# Shaping a minibinder against TabA

The site on TabA, a toxin-antitoxin biofilm protein from Eubacteriales, poses a problem of mixed chemistry. Acidic and basic side chains lie among hydrophobic ones on its strands and loops, and a binder must repay the cost of displacing water from the polar groups it covers.

Target sequence: MIFDKTSNLNLYASLIPHLDEILEFARTASQKPVGTYPYPGGRIMIQEGETSPLTEKDFESHKNYLDLQWILNGKEVMEYANVHDLTETVPYDPEKDIQFWKGTGCLMEVPADTFYLVYPEDAHKPCCHMNEKTAYRKIVVKIPV

Starting binder, 79 residues: QKTRLEEAAEEFLEGADQSDQVQFLRLLKKAKKEAKAMGKAGNDAVEVKLLKKKAKKESPTMAELFEKFERFLKRLRKQ

Backbone model:
């Protein structure tokens, strides 16, 4: 799992195929509607919403993709754990490429201009808050393994 | 086959977090199964009412998501 400022994304270029195209997309992302957009490495999503209490969400993981999550506006709390430290609650769904887990992990506050990159063993609980609901707008990039 | 209600839900959910999408669509599938058992398969009003009950029972987050979906459906009817 990587957690850093988006200004440092180029340090991880060897891990993120087509990073230049992701960066170019991000330059105008504030002007784009919510939706799914193609890029040479696959698809980029723009998402918006309000956060949920940590207690309402389970950890999720993906087998076929890395998730790059880039906060454009607002903030979220994300909880991280390795899947081997968690208990499965929902078996892997190959159509949606998702699995769910429960347990406890490390809490990370993710403000604007911050990203995280999660690998298949990096379970994550995104879009949460500890005390009060927050709004967010973010880019989500699905990067094939 | 996807129904008009399922298509509307997928359109509404496009910008939501993936876990919320999965949970909301699972509740819709359960609502449709219950409507079918009542002899009301394909009845949007019955399915939406059942979805509301299931979302409220699931969590405050799913209840809020349903309220936004209900407003989305009302906007579609005005077009």
């Amino acid at each position: 799992m990587i957690f850093d400022k988006t200004s440092n994304l180029n340090l991880y270029a060897s891990l993120i195929p087509h990073l230049d195209e992701i960066l170019e997309f991000a330059r105008t992302a504030s002007q784009k509607p919510v939706g799914t957009y193609p890029y040479p490495g696959g698809r980029i999503m723009i998402q918006e919403g309000e956060t949920s209490p940590l207690t309402e969400k389970d950890f999720e993981s993906h087998k076929n993709y890395l998730d790059l999550q880039w906060i454009l506006n607002g903030k979220e709390v994300m909880e991280y754990a390795n899947v081997h430290d968690l208990t499965e609650t929902v078996p892997y769904d190959p159509e949606k490429d998702i699995q769910f887990w429960k347990g406890t992990g490390c809490l990370m506050e993710v403000p604007a201009d911050t990203f995280y990159l999660v690998y298949p063993e990096d379970a994550h609980k995104p879009c949460c808050h500890m005390n009060e609901k927050t709004a967010y707008r973010k880019i989500v990039v699905k990067i094939p393994v | 086959q996807k129904t008009r209600l399922e298509e509307a839900a997928e359109e509404f959910l496009e910008g939501a977090d993936q876990s919320d999408q999965v949970q909301f669509l699972r509740l819709l599938k359960k609502a449709k199964k219950e409507a079918k058992a009542m002899g009301k398969a394909g009845n949007d009003a019955v399915e939406v009412k059942l979805l509301k009950k299931k979302a409220k029972k699931e969590s405050p987050t799913m209840a809020e998501l349903f309220e936004k979906f209900e407003r989305f459906l009302k906007r579609l009817r005005k077009q």

All structures and binding effects described here were computed, not measured in a laboratory. Each round altered the parent, meaning the best design up to that point.

## 1. Positions 22 and 64

The first substitutions were V to L at position 22 and E to A at position 64. Binder V22, in helix 2, packed on target I98 and F100; E64, in helix 4, paired with target K133 but lay near the like-charged E50. The predicted chance of binding hardly moved, and the parent stayed. L22 touched target K96 and I98, while A64 had no steady partner. Losing an attraction and a repulsion together may have evened out.

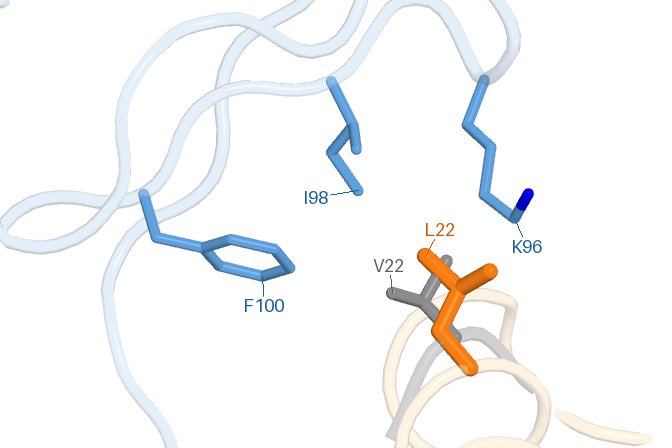
V to L at position 22 beside target K96, I98 and F100, with the old side chain gray, the new orange and target residues blue. The close-ups each come from a single predicted structure, whose polar contacts are dashed; the discussion ignores those that don't recur across predictions.

## 2. Position 15

Next came G to H at position 15, a loop residue hydrogen-bonded backbone to backbone with target E48. The model rated this variant less likely to bind and could not place it reliably. A bulky ring may not fit so near the target strand.

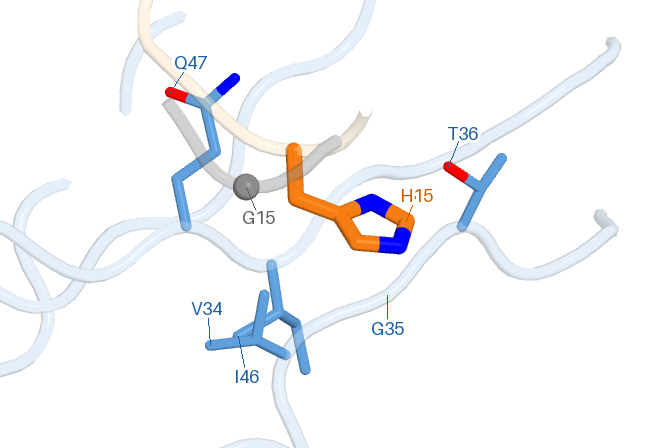
G to H at position 15, with target V34, G35, T36, I46 and Q47.

## 3. Position 15

G to S at position 15 put a smaller side chain on the residue pairing with target E48. Binding again became less likely by the model, with no dependable pose. Perhaps any side chain crowds this spot, or the loop needs backbone angles that glycine adopts most easily.

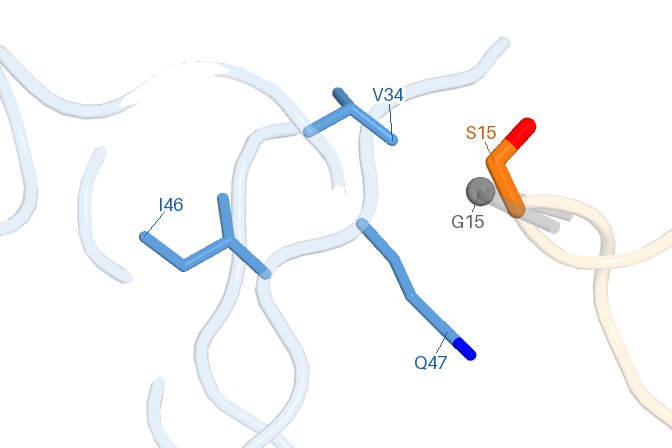
G to S at position 15, with target V34, I46 and Q47.

## 4. Position 19

S to N at position 19 replaced a helix 2 residue that hydrogen-bonded to target K57 and rested on F100. The result was less likely to bind, by the model. N19 exchanged both contacts for a bond to the backbone of target D58, suggesting that the larger amide fitted poorly.

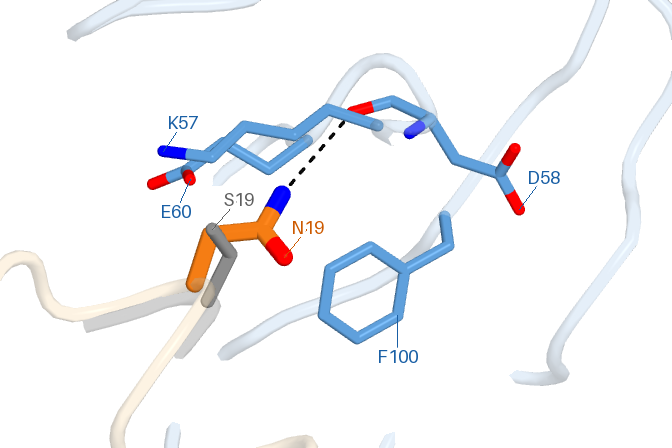
S to N at position 19, with target K57, D58, E60 and F100.

## 5. Positions 14 and 18

This round combined E to A at position 14 with Q to V at position 18. Binder E14 touched target G35 and bonded to the T36 backbone; Q18 packed on target I98 and bonded to K142 and the K96 backbone. The model found binding far less likely and gave no trustworthy pose. Lost side-chain hydrogen bonds could explain this, though neither substitution was isolated.

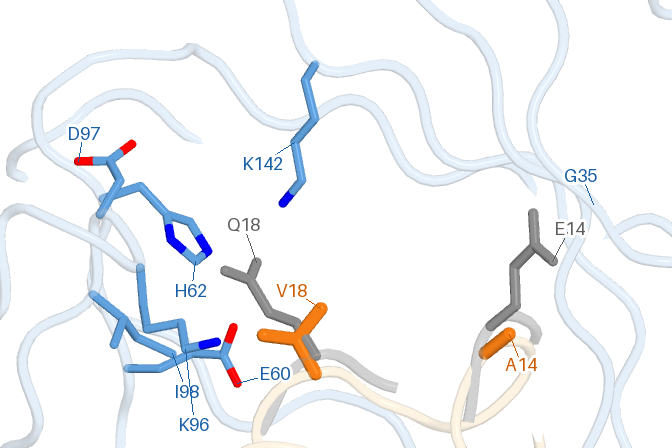
Q to V at position 18 and E to A at position 14, with target residues including G35, K96, I98 and K142.

## 6. Position 18

Q to E at position 18 added a charge to the residue bonded to target K96 and K142. This design was more likely to bind, by the model, and became the parent. E18 still packed on target I98 and formed a salt bridge with K142, which apparently outweighed the lost K96 bond and the nearby acids E60 and D67.

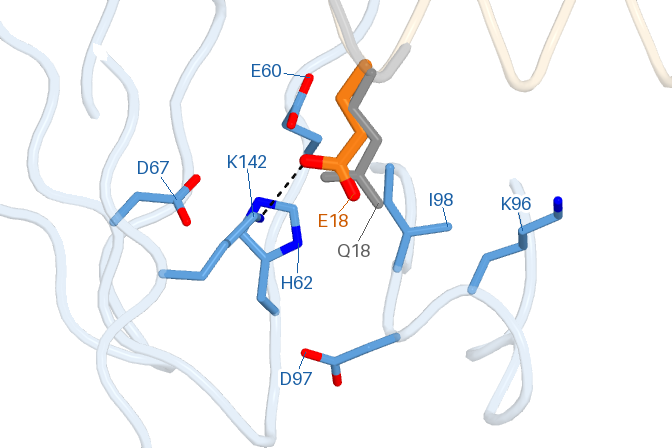
Q to E at position 18, with target residues including E60, D67, I98 and K142.

## 7. Positions 18 and 22

E to S at position 18 came with V to L at position 22. The old residues held target K142 and I98, and I98 and F100, respectively. By the model, the pair was far less likely to bind. S18 only grazed the target, and both L22 and binder S19 were out of contact with target F100. The missing salt bridge is the likelier cause, since L22 had appeared in the neutral first round.

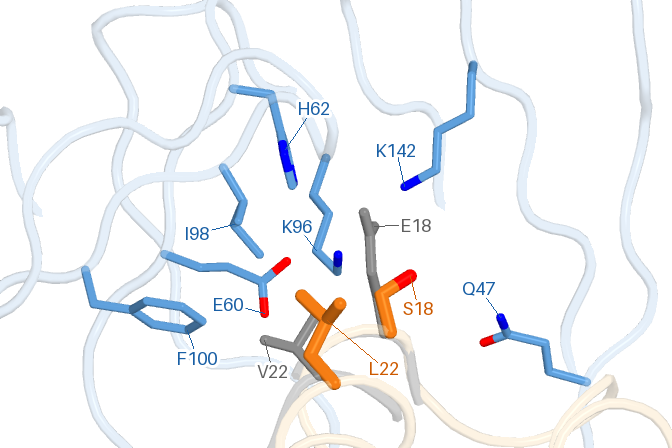
E to S at position 18 and V to L at position 22, with target residues including I98, F100 and K142.

## 8. Position 19

S to G at position 19 removed the side chain touching target K57 and F100. Binding became more likely in the model, and G19 was carried forward with E18. Its backbone bonded to target E60, and binder Q23 reached target F100, although E18 left target I98. Glycine usually destabilizes helices, but here it may have allowed a closer approach.

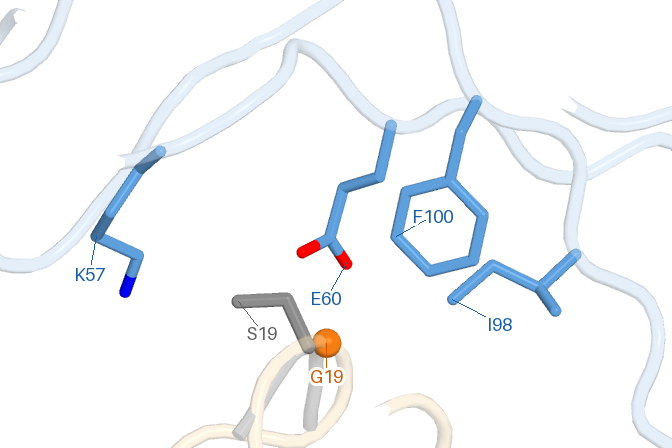
S to G at position 19, with target K57, E60, I98 and F100.

## 9. Positions 17 and 59

Two loops changed: D to Y at position 17 and S to K at position 59. Binder D17 formed a salt bridge with target K57 and touched C127, near the acidic E60; S59 merely brushed target E56. The model judged the variant far less likely to bind. Y17 packed on target K57, E60, P126 and C127, and K59 paired with target D58. These contacts may not have replaced the K57 bridge, but either substitution could be responsible.

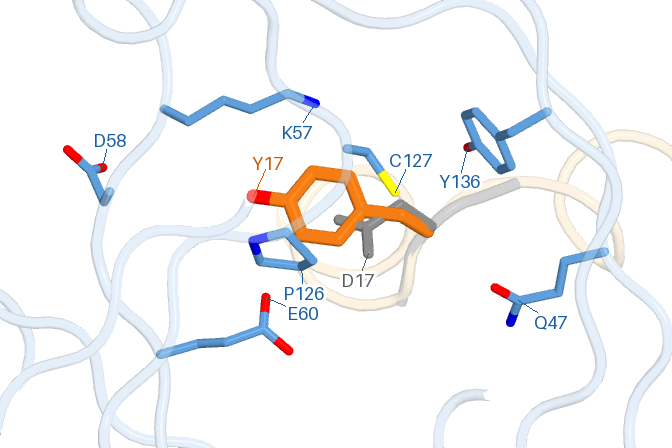
D to Y at position 17, with target residues including K57, E60, P126 and C127.

## 10. Positions 14 and 16

E to A at position 14 was paired with A to Y at position 16. Binder E14 lay against target G35, and the A16 backbone bonded to target Q47. Predicted binding was about as likely as before, so the parent remained. A14 scarcely touched target I46, while Y16 kept the backbone bond, suggesting that these side chains mattered little.

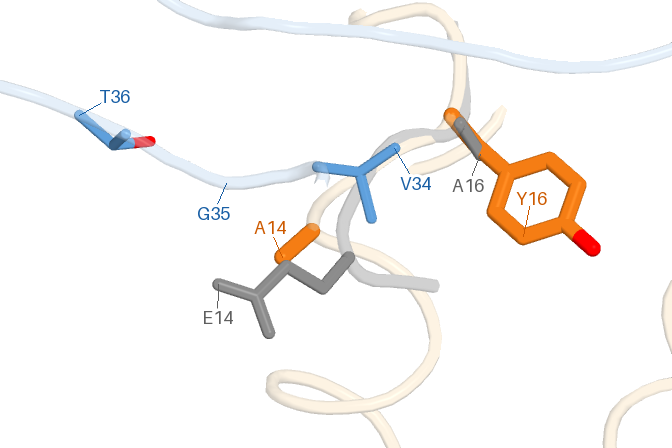
E to A at position 14 and A to Y at position 16, with target V34, G35 and T36.

## 11. Positions 15 and 22

G to P at position 15 accompanied V to I at position 22. Binder G15 paired with target E48, and V22 now touched target K96, I98 and F100. The modelled likelihood of binding fell sharply. P15 kept the backbone bond and touched target V34, but neither I22 nor binder Q23 met target F100. Loop strain or poorer packing could each have contributed.

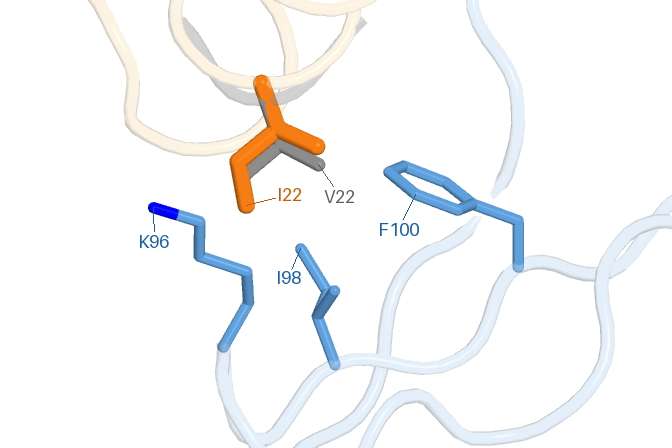
V to I at position 22, with target K96, I98 and F100.

## 12. Positions 22 and 59

The substitutions were V to A at position 22, which packed on target K96, I98 and F100, and S to N at position 59, which skimmed target E56. Together they made binding more likely, by the model, and both joined the parent. A22 retained target I98 and F100, while N59 bonded to the backbone of target E56. A closer fit, the added bond or both may have helped.

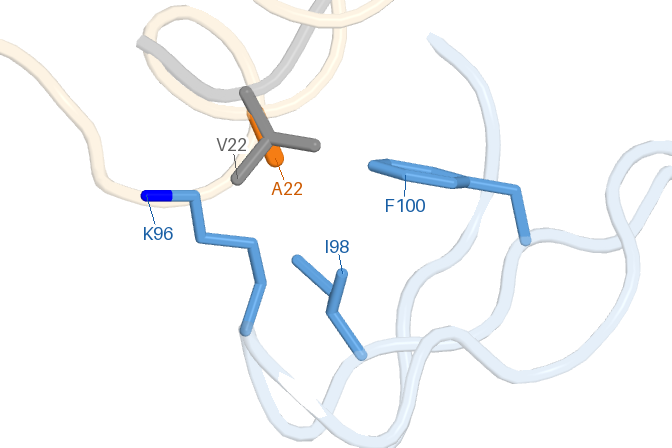
V to A at position 22, with target K96, I98 and F100.

## 13. Position 60

P to K at position 60 replaced a helix 4 proline packed on target E56. The model considered this less likely to bind. K60 hardly met that glutamate despite its opposite charge, although binder T61 gained a bond to target S52. The rigid ring probably offered better packing than a flexible chain.

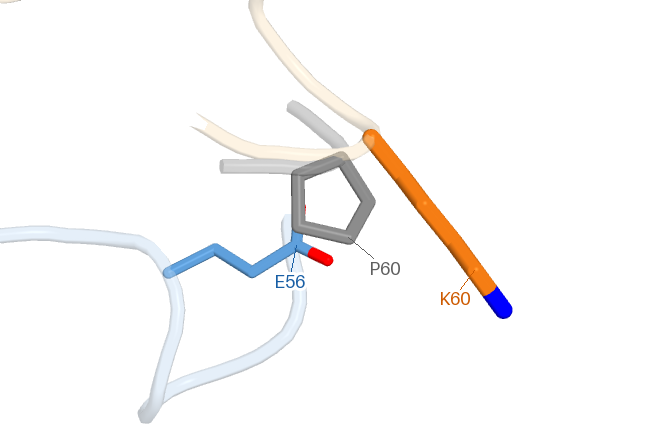
P to K at position 60, with target E56.

## 14. Position 59

N to Y at position 59 replaced the amide bonded to the backbone of target E56. Binding was less likely, according to the model. Y59 made only glancing contact, and binder G19 lost its bond to target E60, hinting that the binder had shifted.

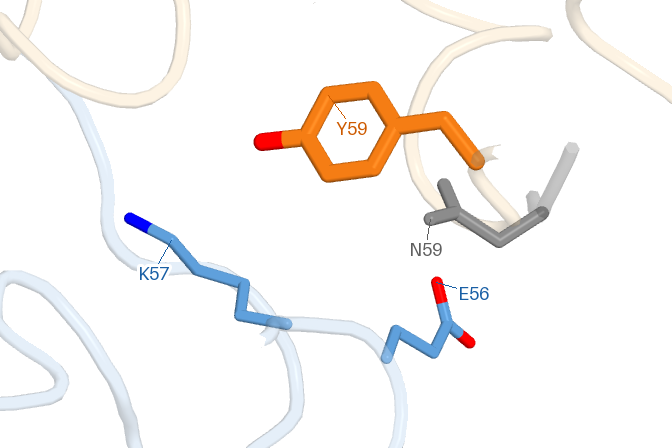
N to Y at position 59, with target E56 and K57 and the old binder overlaid on the new pose.

## 15. Position 18

E to F at position 18 put a ring where an acid had paired with target K142. By the model, binding became far less likely. F18 packed on target M45 and K142, and binder Q23 lost target F100. Hydrophobic contact seemingly could not stand in for the charge pair.

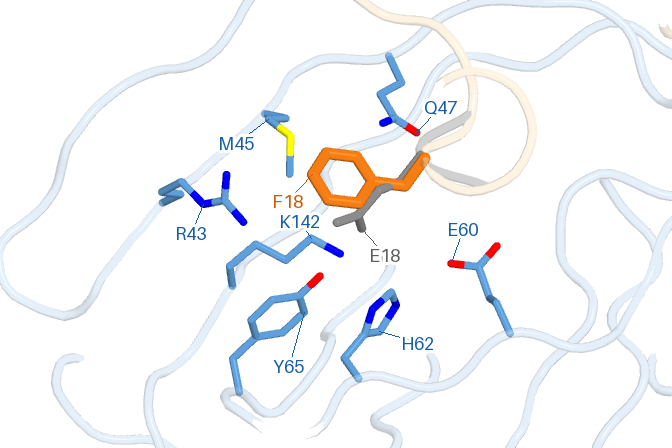
E to F at position 18, with target residues including M45, E60 and K142.

## 16. Positions 16 and 19

A to N at position 16 came with G to R at position 19, whose backbones bonded to target Q47 and E60, respectively. The model made this variant far less likely to bind and settled on no reliable pose. Crowding by arginine would fit the earlier results at position 19, though N16 may have contributed.

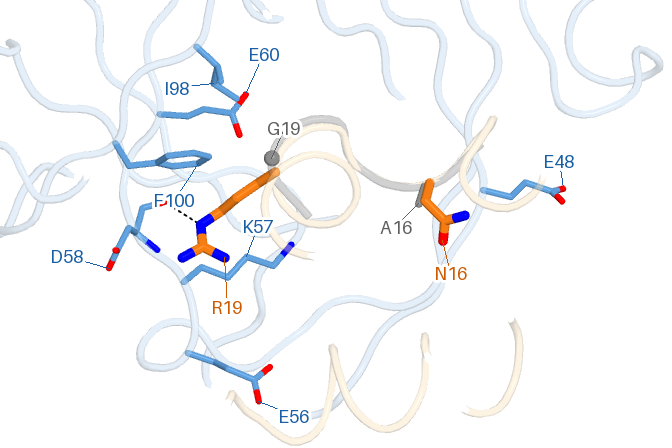
G to R at position 19 and A to N at position 16, with target residues including K57, E60 and F100.

## What the predictions favor

The best design came from round 12 and carried E18, G19, A22 and N59. By the model, it was far more likely to bind than the start, with a confidently placed interface.

Final binder: QKTRLEEAAEEFLEGADEGDQAQFLRLLKKAKKEAKAMGKAGNDAVEVKLLKKKAKKENPTMAELFEKFERFLKRLRKQ

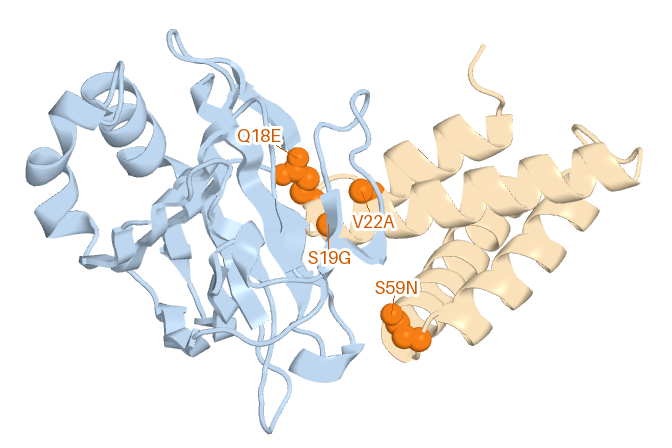
The final complex, with the target pale blue, the binder pale orange and side chains that differ from the start as orange spheres.

The predictions favor backbone contact from binder positions 15, 16 and 19 to target E48, Q47 and E60, with glycine at 15 and 19. Between the glycines they favor an acid at 18 for target K142, while binder D17 and D20 pair with target K57. Alanine at 22 suffices, alongside binder Q23, to contact the target's I98 and F100 patch. Around target E56, the preferred arrangement is a short hydrogen-bonding side chain at binder position 59, proline at 60 and the retained T61. Positions 14, 16 and 64 appear more tolerant, though each was changed only in combination.

The predictions argue against adding side chains at 15 or 19, removing the acids at 17 or 18, and placing a ring at 59 or lysine at 60.